# Side-chain replacements in a nanobody against a Spiroplasma Impact protein

The target, an Impact N-terminal domain-containing protein from Spiroplasma (possibly one domain of it): MIFLKILTDNKVFKEELTIKKSKFITYIAKIKCKSELEEFIKISTDKNATHNCYAFRYGDEKLTYGYNNDGEPNGTAGEPLLKLIEINELTNIIIFVKRYYGGIKLGTGGLQKAYSSVAIDLLKEVNLKKLEFLNLIEIEFKISDVKSIGLFLKNISKEIKYNYVDDKVFAKFKVDNIEKLEPIKNKINIIKKEQGYY

The starting nanobody: QVQLQESGGGLVQAGGSLRLSCAASGFTLSHYFTGWYRQAPGKEREFVAAILDETMINYADSVKGRFTISRDNAKNTVYLQMNSLKPEDTAVYYCAALGAVFTGEPAYWGQGTQVTVSS

Predicted structure:
Amino acid sequence: MIFLKILTDNKVFKEELTIKKSKFITYIAKIKCKSELEEFIKISTDKNATHNCYAFRYGDEKLTYGYNNDGEPNGTAGEPLLKLIEINELTNIIIFVKRYYGGIKLGTGGLQKAYSSVAIDLLKEVNLKKLEFLNLIEIEFKISDVKSIGLFLKNISKEIKYNYVDDKVFAKFKVDNIEKLEPIKNKINIIKKEQGYY
Amino acid sequence: QVQLQESGGGLVQAGGSLRLSCAASGFTLSHYFTGWYRQAPGKEREFVAAILDETMINYADSVKGRFTISRDNAKNTVYLQMNSLKPEDTAVYYCAALGAVFTGEPAYWGQGTQVTVSS
């Protein structure tokens, strides 16, 4: 069993901090794969910023992760951000920080604090859920059973999508254990079953 | 209730200008890449421009240098200034709240506003 958390929405969390005239703009966002990662980095990279630093992690059983210091000293930018991702047990996330140098050096410890402090505060504001291994199920049943089956399904899944065709009802939902369908198995036909992390 | 409402469309001659507005209610625009898509008759909806903040702006190649996206956070409104308009810019323009990436389905769509550019 993996224990990972993901952002629940597509909102981009943003905050800035000015320290010794340097401006740091921090973004936290959901990215789920390589193409989304590359798109977010492309759009977020500002050639006018002194440094465009980031850390990311995505996946579930197999994790893909990395960071970029973009010329900041080793251990002062991307690596602290990746540690935040790891410590908070996060996946499907990027933390991106732009620095606009203000002319006053911060030193190694000051840089580590500047790059990580806003991200720490932003992570308190995010909405997280545990990544769950679930069954994505689609069933078919007679429209005459829609009331009883509908009430039953509400007890085992939070979100059910219905599609009505003639005298049949199709329902799509996620459940942690397919055995929870046993009480209604005589009234339904299982059309599709997939397992995955959701 | 979340809503995006476009305005500012209309008929304009080639070479002319229009400014589109998109006012949001029920959520804060600055937390999303927000921008514009357009759809001409018989064509797929295509990306036009998006903004998260002044340092995170993207344009489709077909509109770079002619269109400018901006935002007024106090009014929770995003704008598209369209200059040097061409007949091929004729389309319904949709405001969209995209989240972190431009691929996939936006979190929210507006109803659209018609822009018609005559020869």

The site spanned a target helix carrying E36, E39, F40 and I43, strands carrying K14, Y27 and K98, and a loop carrying K11 and V12. Of the nanobody's binding loops, CDR1 mainly met the target loop, CDR2 the strands and CDR3 the helix. Numbering is sequential along each chain and follows no antibody convention.

All structures and binding effects described here were computed, not measured. Each mutant was built from and compared with the baseline, the best design up to that point.

## 1. T103S/A107L

With T103S/A107L in CDR3, predicted binding improved, and this mutant became the baseline. Binder A107 had lacked a stable contact, whereas the longer leucine reached target N10. Position 103 stayed marginal, and binder M56 gained packing against target I43. The added packing may explain the gain, although neither replacement was tested alone.

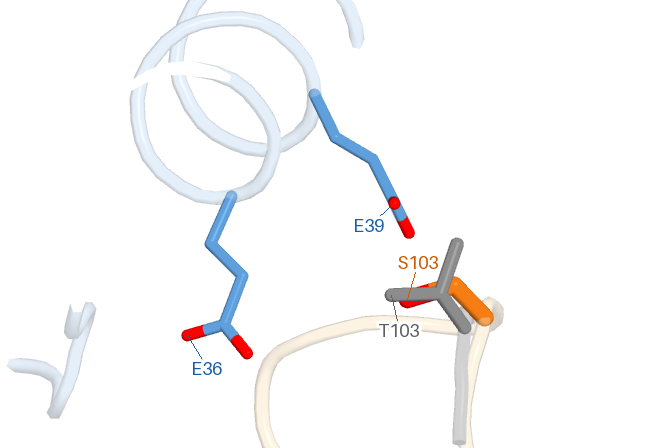
T103S beside target E36 and E39, with the old side chain gray, the new one orange and target residues blue. Here and below, any dashes link polar atoms that lie close in one sampled model; the text goes by what most predictions agree on, which may be fewer bonds.

## 2. T55V/S103R

T55V/S103R came out far behind in the prediction, with no reliable placement on the target. Binder T55, in CDR2, had hydrogen-bonded to target Y27 and K98, and S103 had grazed target E39. Valine removed a hydroxyl, while arginine added bulk and charge, so either could have disturbed the fit.

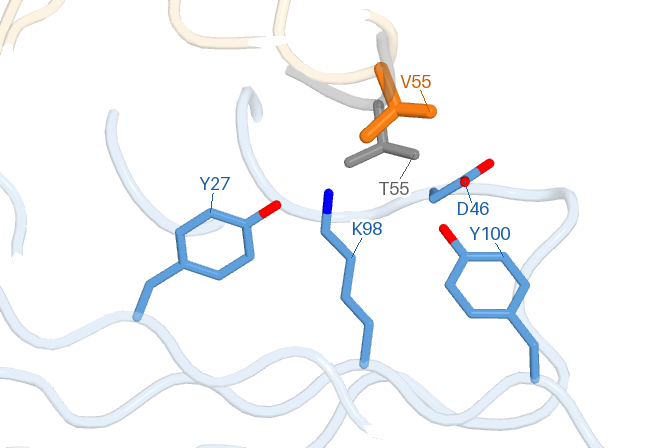
T55V with target Y27, D46, K98 and Y100.

## 3. T55V/F102I

T55V/F102I left predicted binding essentially unchanged, and the baseline stood. Binder V55 lost threonine's hydrogen bonds, and some CDR3 packing on the helix disappeared. Like phenylalanine, however, I102 lay against target I43 and bonded through its backbone to target E39. Tolerance of valine here suggests that S103R was the main liability in mutant 2.

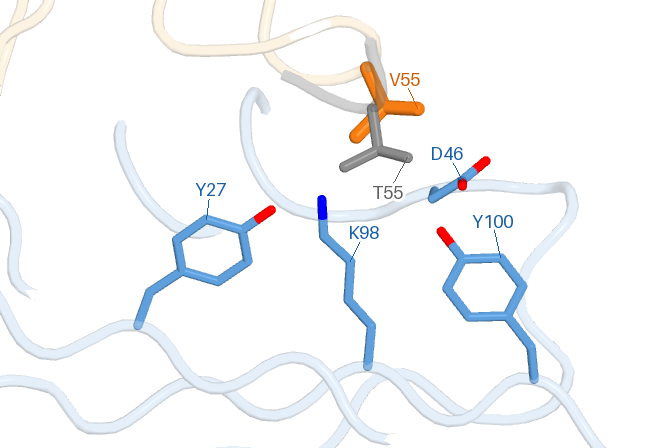
T55V near target Y27 and K98.

## 4. L52V/D53G

The predicted effect of L52V/D53G in CDR2 was strongly negative, and no trustworthy complex emerged. Binder L52 had rested against target V12 and Y27, while D53 had formed a salt bridge with target K14 and a hydrogen bond to Y27. Shortening both side chains probably removed too much of the support for this loop.

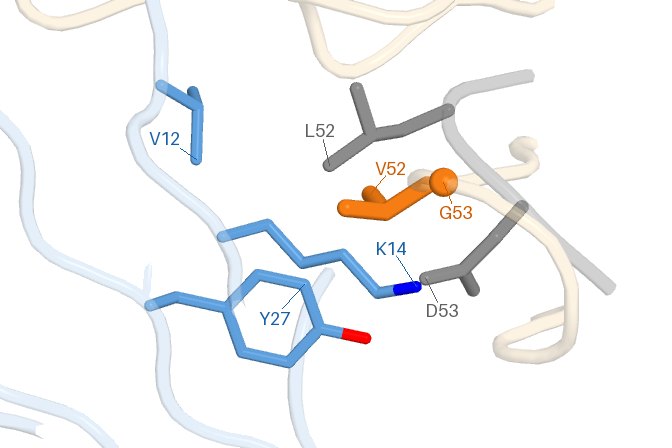
L52V/D53G with target V12, K14 and Y27.

## 5. T55L/V101R

T55L/V101R came out about level in the prediction and was not kept. Binder L55 retained the backbone bond to target K98 and exchanged threonine's side-chain bonds for packing on target Y100. Binder V101 had contacted target E36 and E39, but arginine found no lasting partner despite their opposite charge. The new packing may have offset these losses.

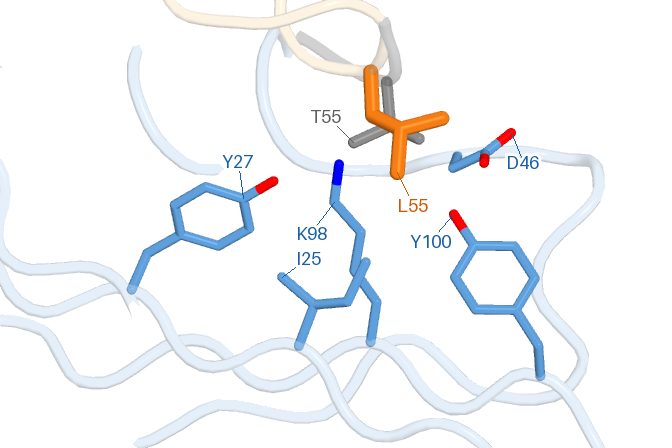
T55L among target I25, Y27, K98 and Y100.

## 6. D53S/L107I

D53S/L107I reduced predicted binding. Binder I107 met target N10 as leucine had, but neutral S53 only brushed target K14 and Y27, losing aspartate's salt bridge and hydrogen bond. Nearby binder T55 also lost part of its hydrogen bonding. The likelier cause was therefore D53S, through disruption of the polar network around CDR2.

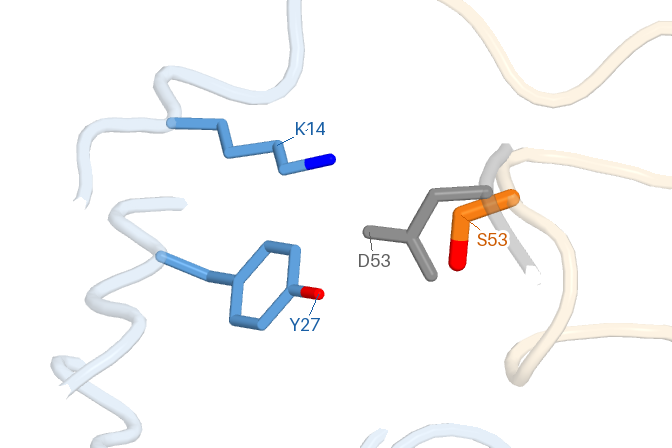
D53S beside target K14 and Y27.

## 7. F33R/N58T

F33R/N58T came out ahead in the prediction and became the baseline. In CDR1, R33 kept phenylalanine's contact with target I43 but not with V12; arginine's hydrocarbon stem can pack against such nonpolar groups. In CDR2, T58 grazed I43, where asparagine had made no consistent contact. Binder V101 gained packing on target F40, while M56 lost it on F40 and I43. These exchanges do not clearly explain the improvement.

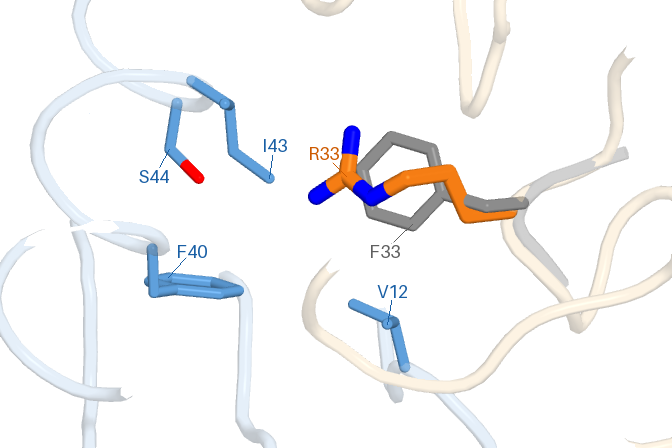
F33R with target V12, F40, I43 and S44.

## 8. L52M/F102P

L52M/F102P improved predicted binding, and both replacements were carried forward. Flexible M52 packed against target V12 and K14, where leucine had met V12 and Y27. Binder P102, lacking an amide hydrogen, gave up the backbone bond to target E39 but packed against E39 and I43.

Binder R33, T55 and M56 gained packing on target V12, Y100 and I43, respectively, although H31 lost its loop contacts and V101 left F40. Proline may have stiffened CDR3 in a useful shape, but its contribution cannot be separated from methionine's.

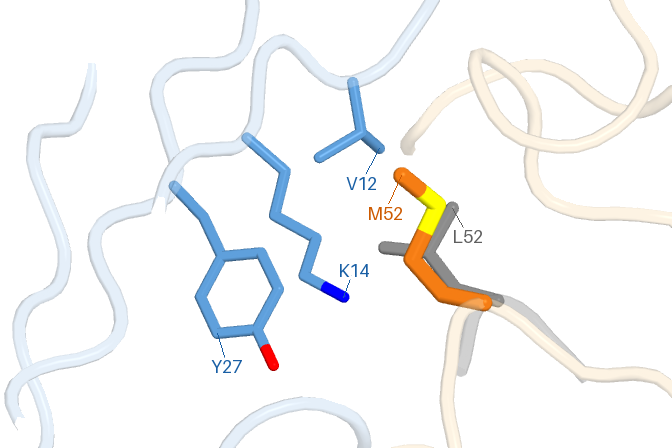
L52M with target V12, K14 and Y27.

## 9. Y32W/M52A

Y32W/M52A was inferior by the score. In CDR1, tryptophan lay against target K11 as tyrosine had. Binder A52 made a backbone hydrogen bond to target K14 but lost methionine's packing, and binder R71 now sat near the similarly charged K14. An underfilled interface and charge repulsion were both plausible costs.

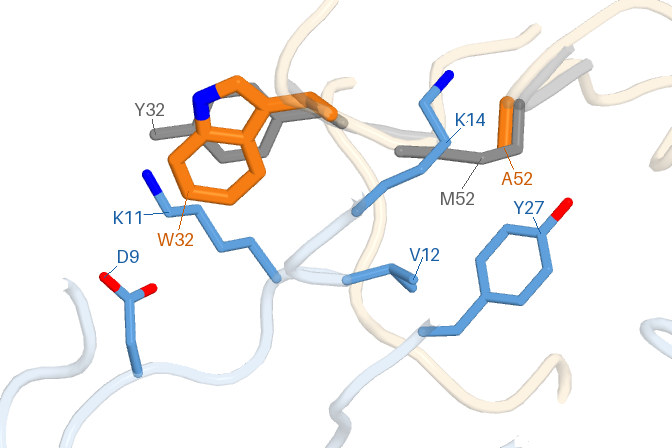
Y32W/M52A with target K11, V12, K14 and Y27.

## 10. V101E/L107R

V101E/L107R greatly reduced predicted binding. Valine had packed against target E36 and E39; glutamate formed a salt bridge with target K32 but brought its negative charge close to E36. Binder A100 and P102 lost their packing on target F40 and I43, while position 107 made only glancing contact before and after. Repulsion and loosened helix packing probably outweighed the new bridge.

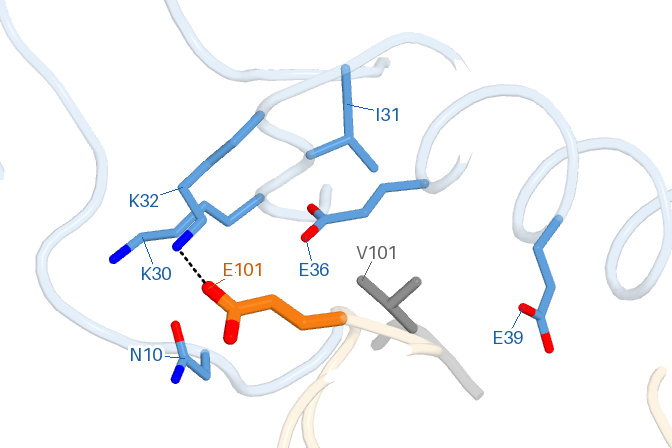
V101E near target K32, E36 and E39.

## 11. R33F/P102S

R33F/P102S fell far behind in the prediction. The restored F33 touched target V12 and I43, just as arginine had. Binder S102 hydrogen-bonded to target E39 but lost proline's packing. Binder H31 regained its loop contacts, while A100 lost a backbone bond to target N10. Hydrogen bonds at 102 seemed a poor substitute for packing, although removing arginine may also have mattered.

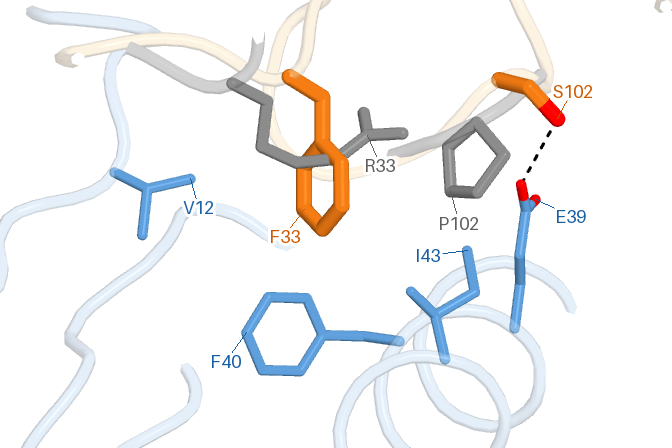
R33F/P102S with target V12, E39, F40 and I43.

## 12. D53S/S103G

D53S/S103G had a strongly negative predicted effect, and its binding geometry was uncertain. Serine again removed the charge that paired with target K14. In this baseline, binder S103 also hydrogen-bonded to target E39 through both backbone and side chain. Glycine removed that hydroxyl and added flexibility, so CDR2 and CDR3 may have lost support together.

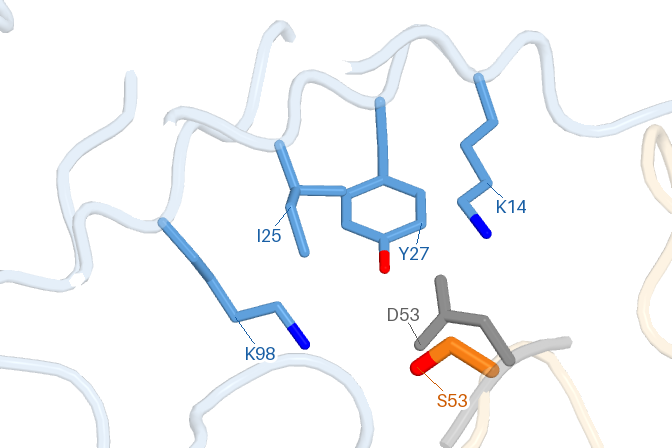
D53S with target K14, I25, Y27 and K98.

## 13. M56Y/A100K

M56Y/A100K was far inferior by the score and could not be positioned reliably. Binder M56, in CDR2, had lain against target Y27, I43 and S44, while A100, in CDR3, had packed on target F40 and bonded to the N10 backbone. A rigid aromatic ring or a long, charged lysine may have been too large for these spaces.

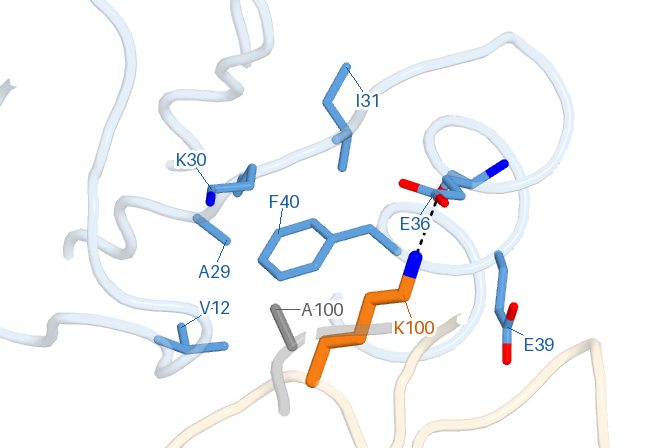
A100K among target V12, A29, E36, E39 and F40.

## 14. M52W/A100F

With M52W/A100F, predicted binding dropped sharply, and no credible arrangement of the complex was obtained. Large aromatic groups replaced the methionine against target V12 and K14 and the alanine against target F40. Crowding is a reasonable inference, but there were no dependable new contacts to confirm it.

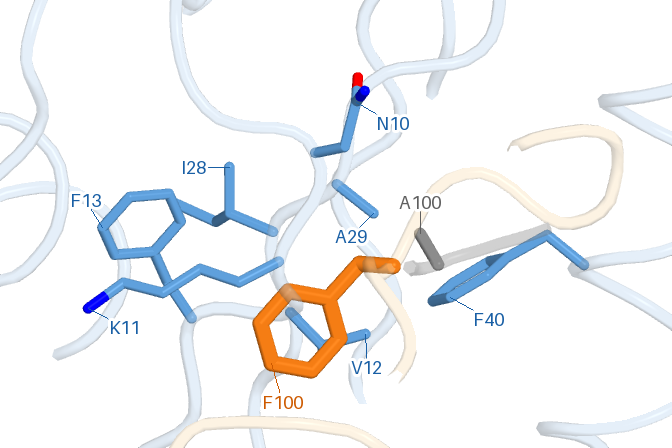
A100F, overlaid on the baseline pose, near target N10, V12, A29 and F40.

## 15. T55H/A100L

T55H/A100L came out far behind in the prediction. Binder H55 kept the backbone bond to target K98, shifted its side-chain bonds from target Y27 and K98 to K23 and Y100, and added packing on I25. Binder L100 reached target A29 but lost alanine's contacts with N10 and F40. Together with mutants 13 and 14, this suggested little room at binder position 100, although each carried a second replacement.

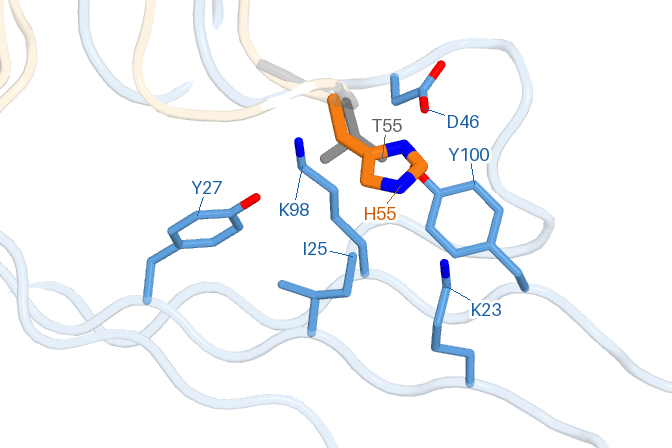
T55H with target K23, I25, Y27, K98 and Y100.

## The best design and what the target favors

Mutant 8 was the best overall and ranked far above the start in the prediction. It carried F33R/L52M/N58T/F102P/T103S/A107L, and its interface was modelled with confidence.

Its sequence: QVQLQESGGGLVQAGGSLRLSCAASGFTLSHYRTGWYRQAPGKEREFVAAIMDETMITYADSVKGRFTISRDNAKNTVYLQMNSLKPEDTAVYYCAALGAVPSGEPLYWGQGTQVTVSS

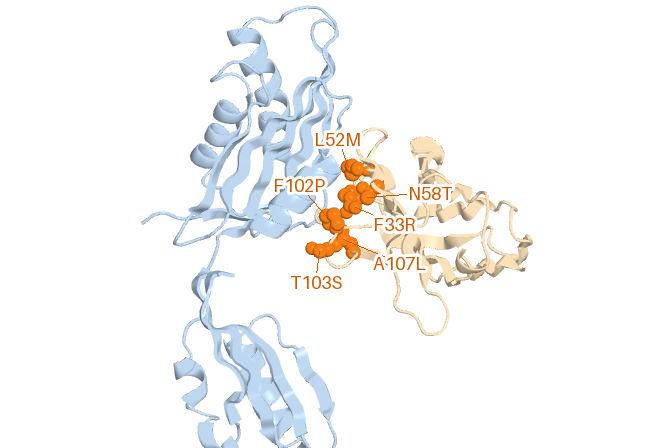
The whole final complex, with the target pale blue, the binder pale orange and side chains that differ from the start as orange spheres.

On the target strands, the predictions favored an acidic binder D53 paired with target K14 and Y27, flanked by flexible, nonpolar methionines at 52 and 56. Binder position 55 appeared more permissive: threonine supplied hydrogen bonds, but valine and leucine each occurred in a mutant that held level.

Along the target helix, they favored a small alanine at binder position 100 against F40, proline at 102 against E39 and I43, and serine at 103 bonding to E39. Binder R33 packed between target V12 and I43, and an aromatic residue at 32 covered target K11.

The predictions disfavored removing the charge at binder position 53, a very small or very bulky residue at 52, enlargement at 100, and an acid at 101 beside target E36. Because the replacements came in pairs, these preferences for single positions remain inferences.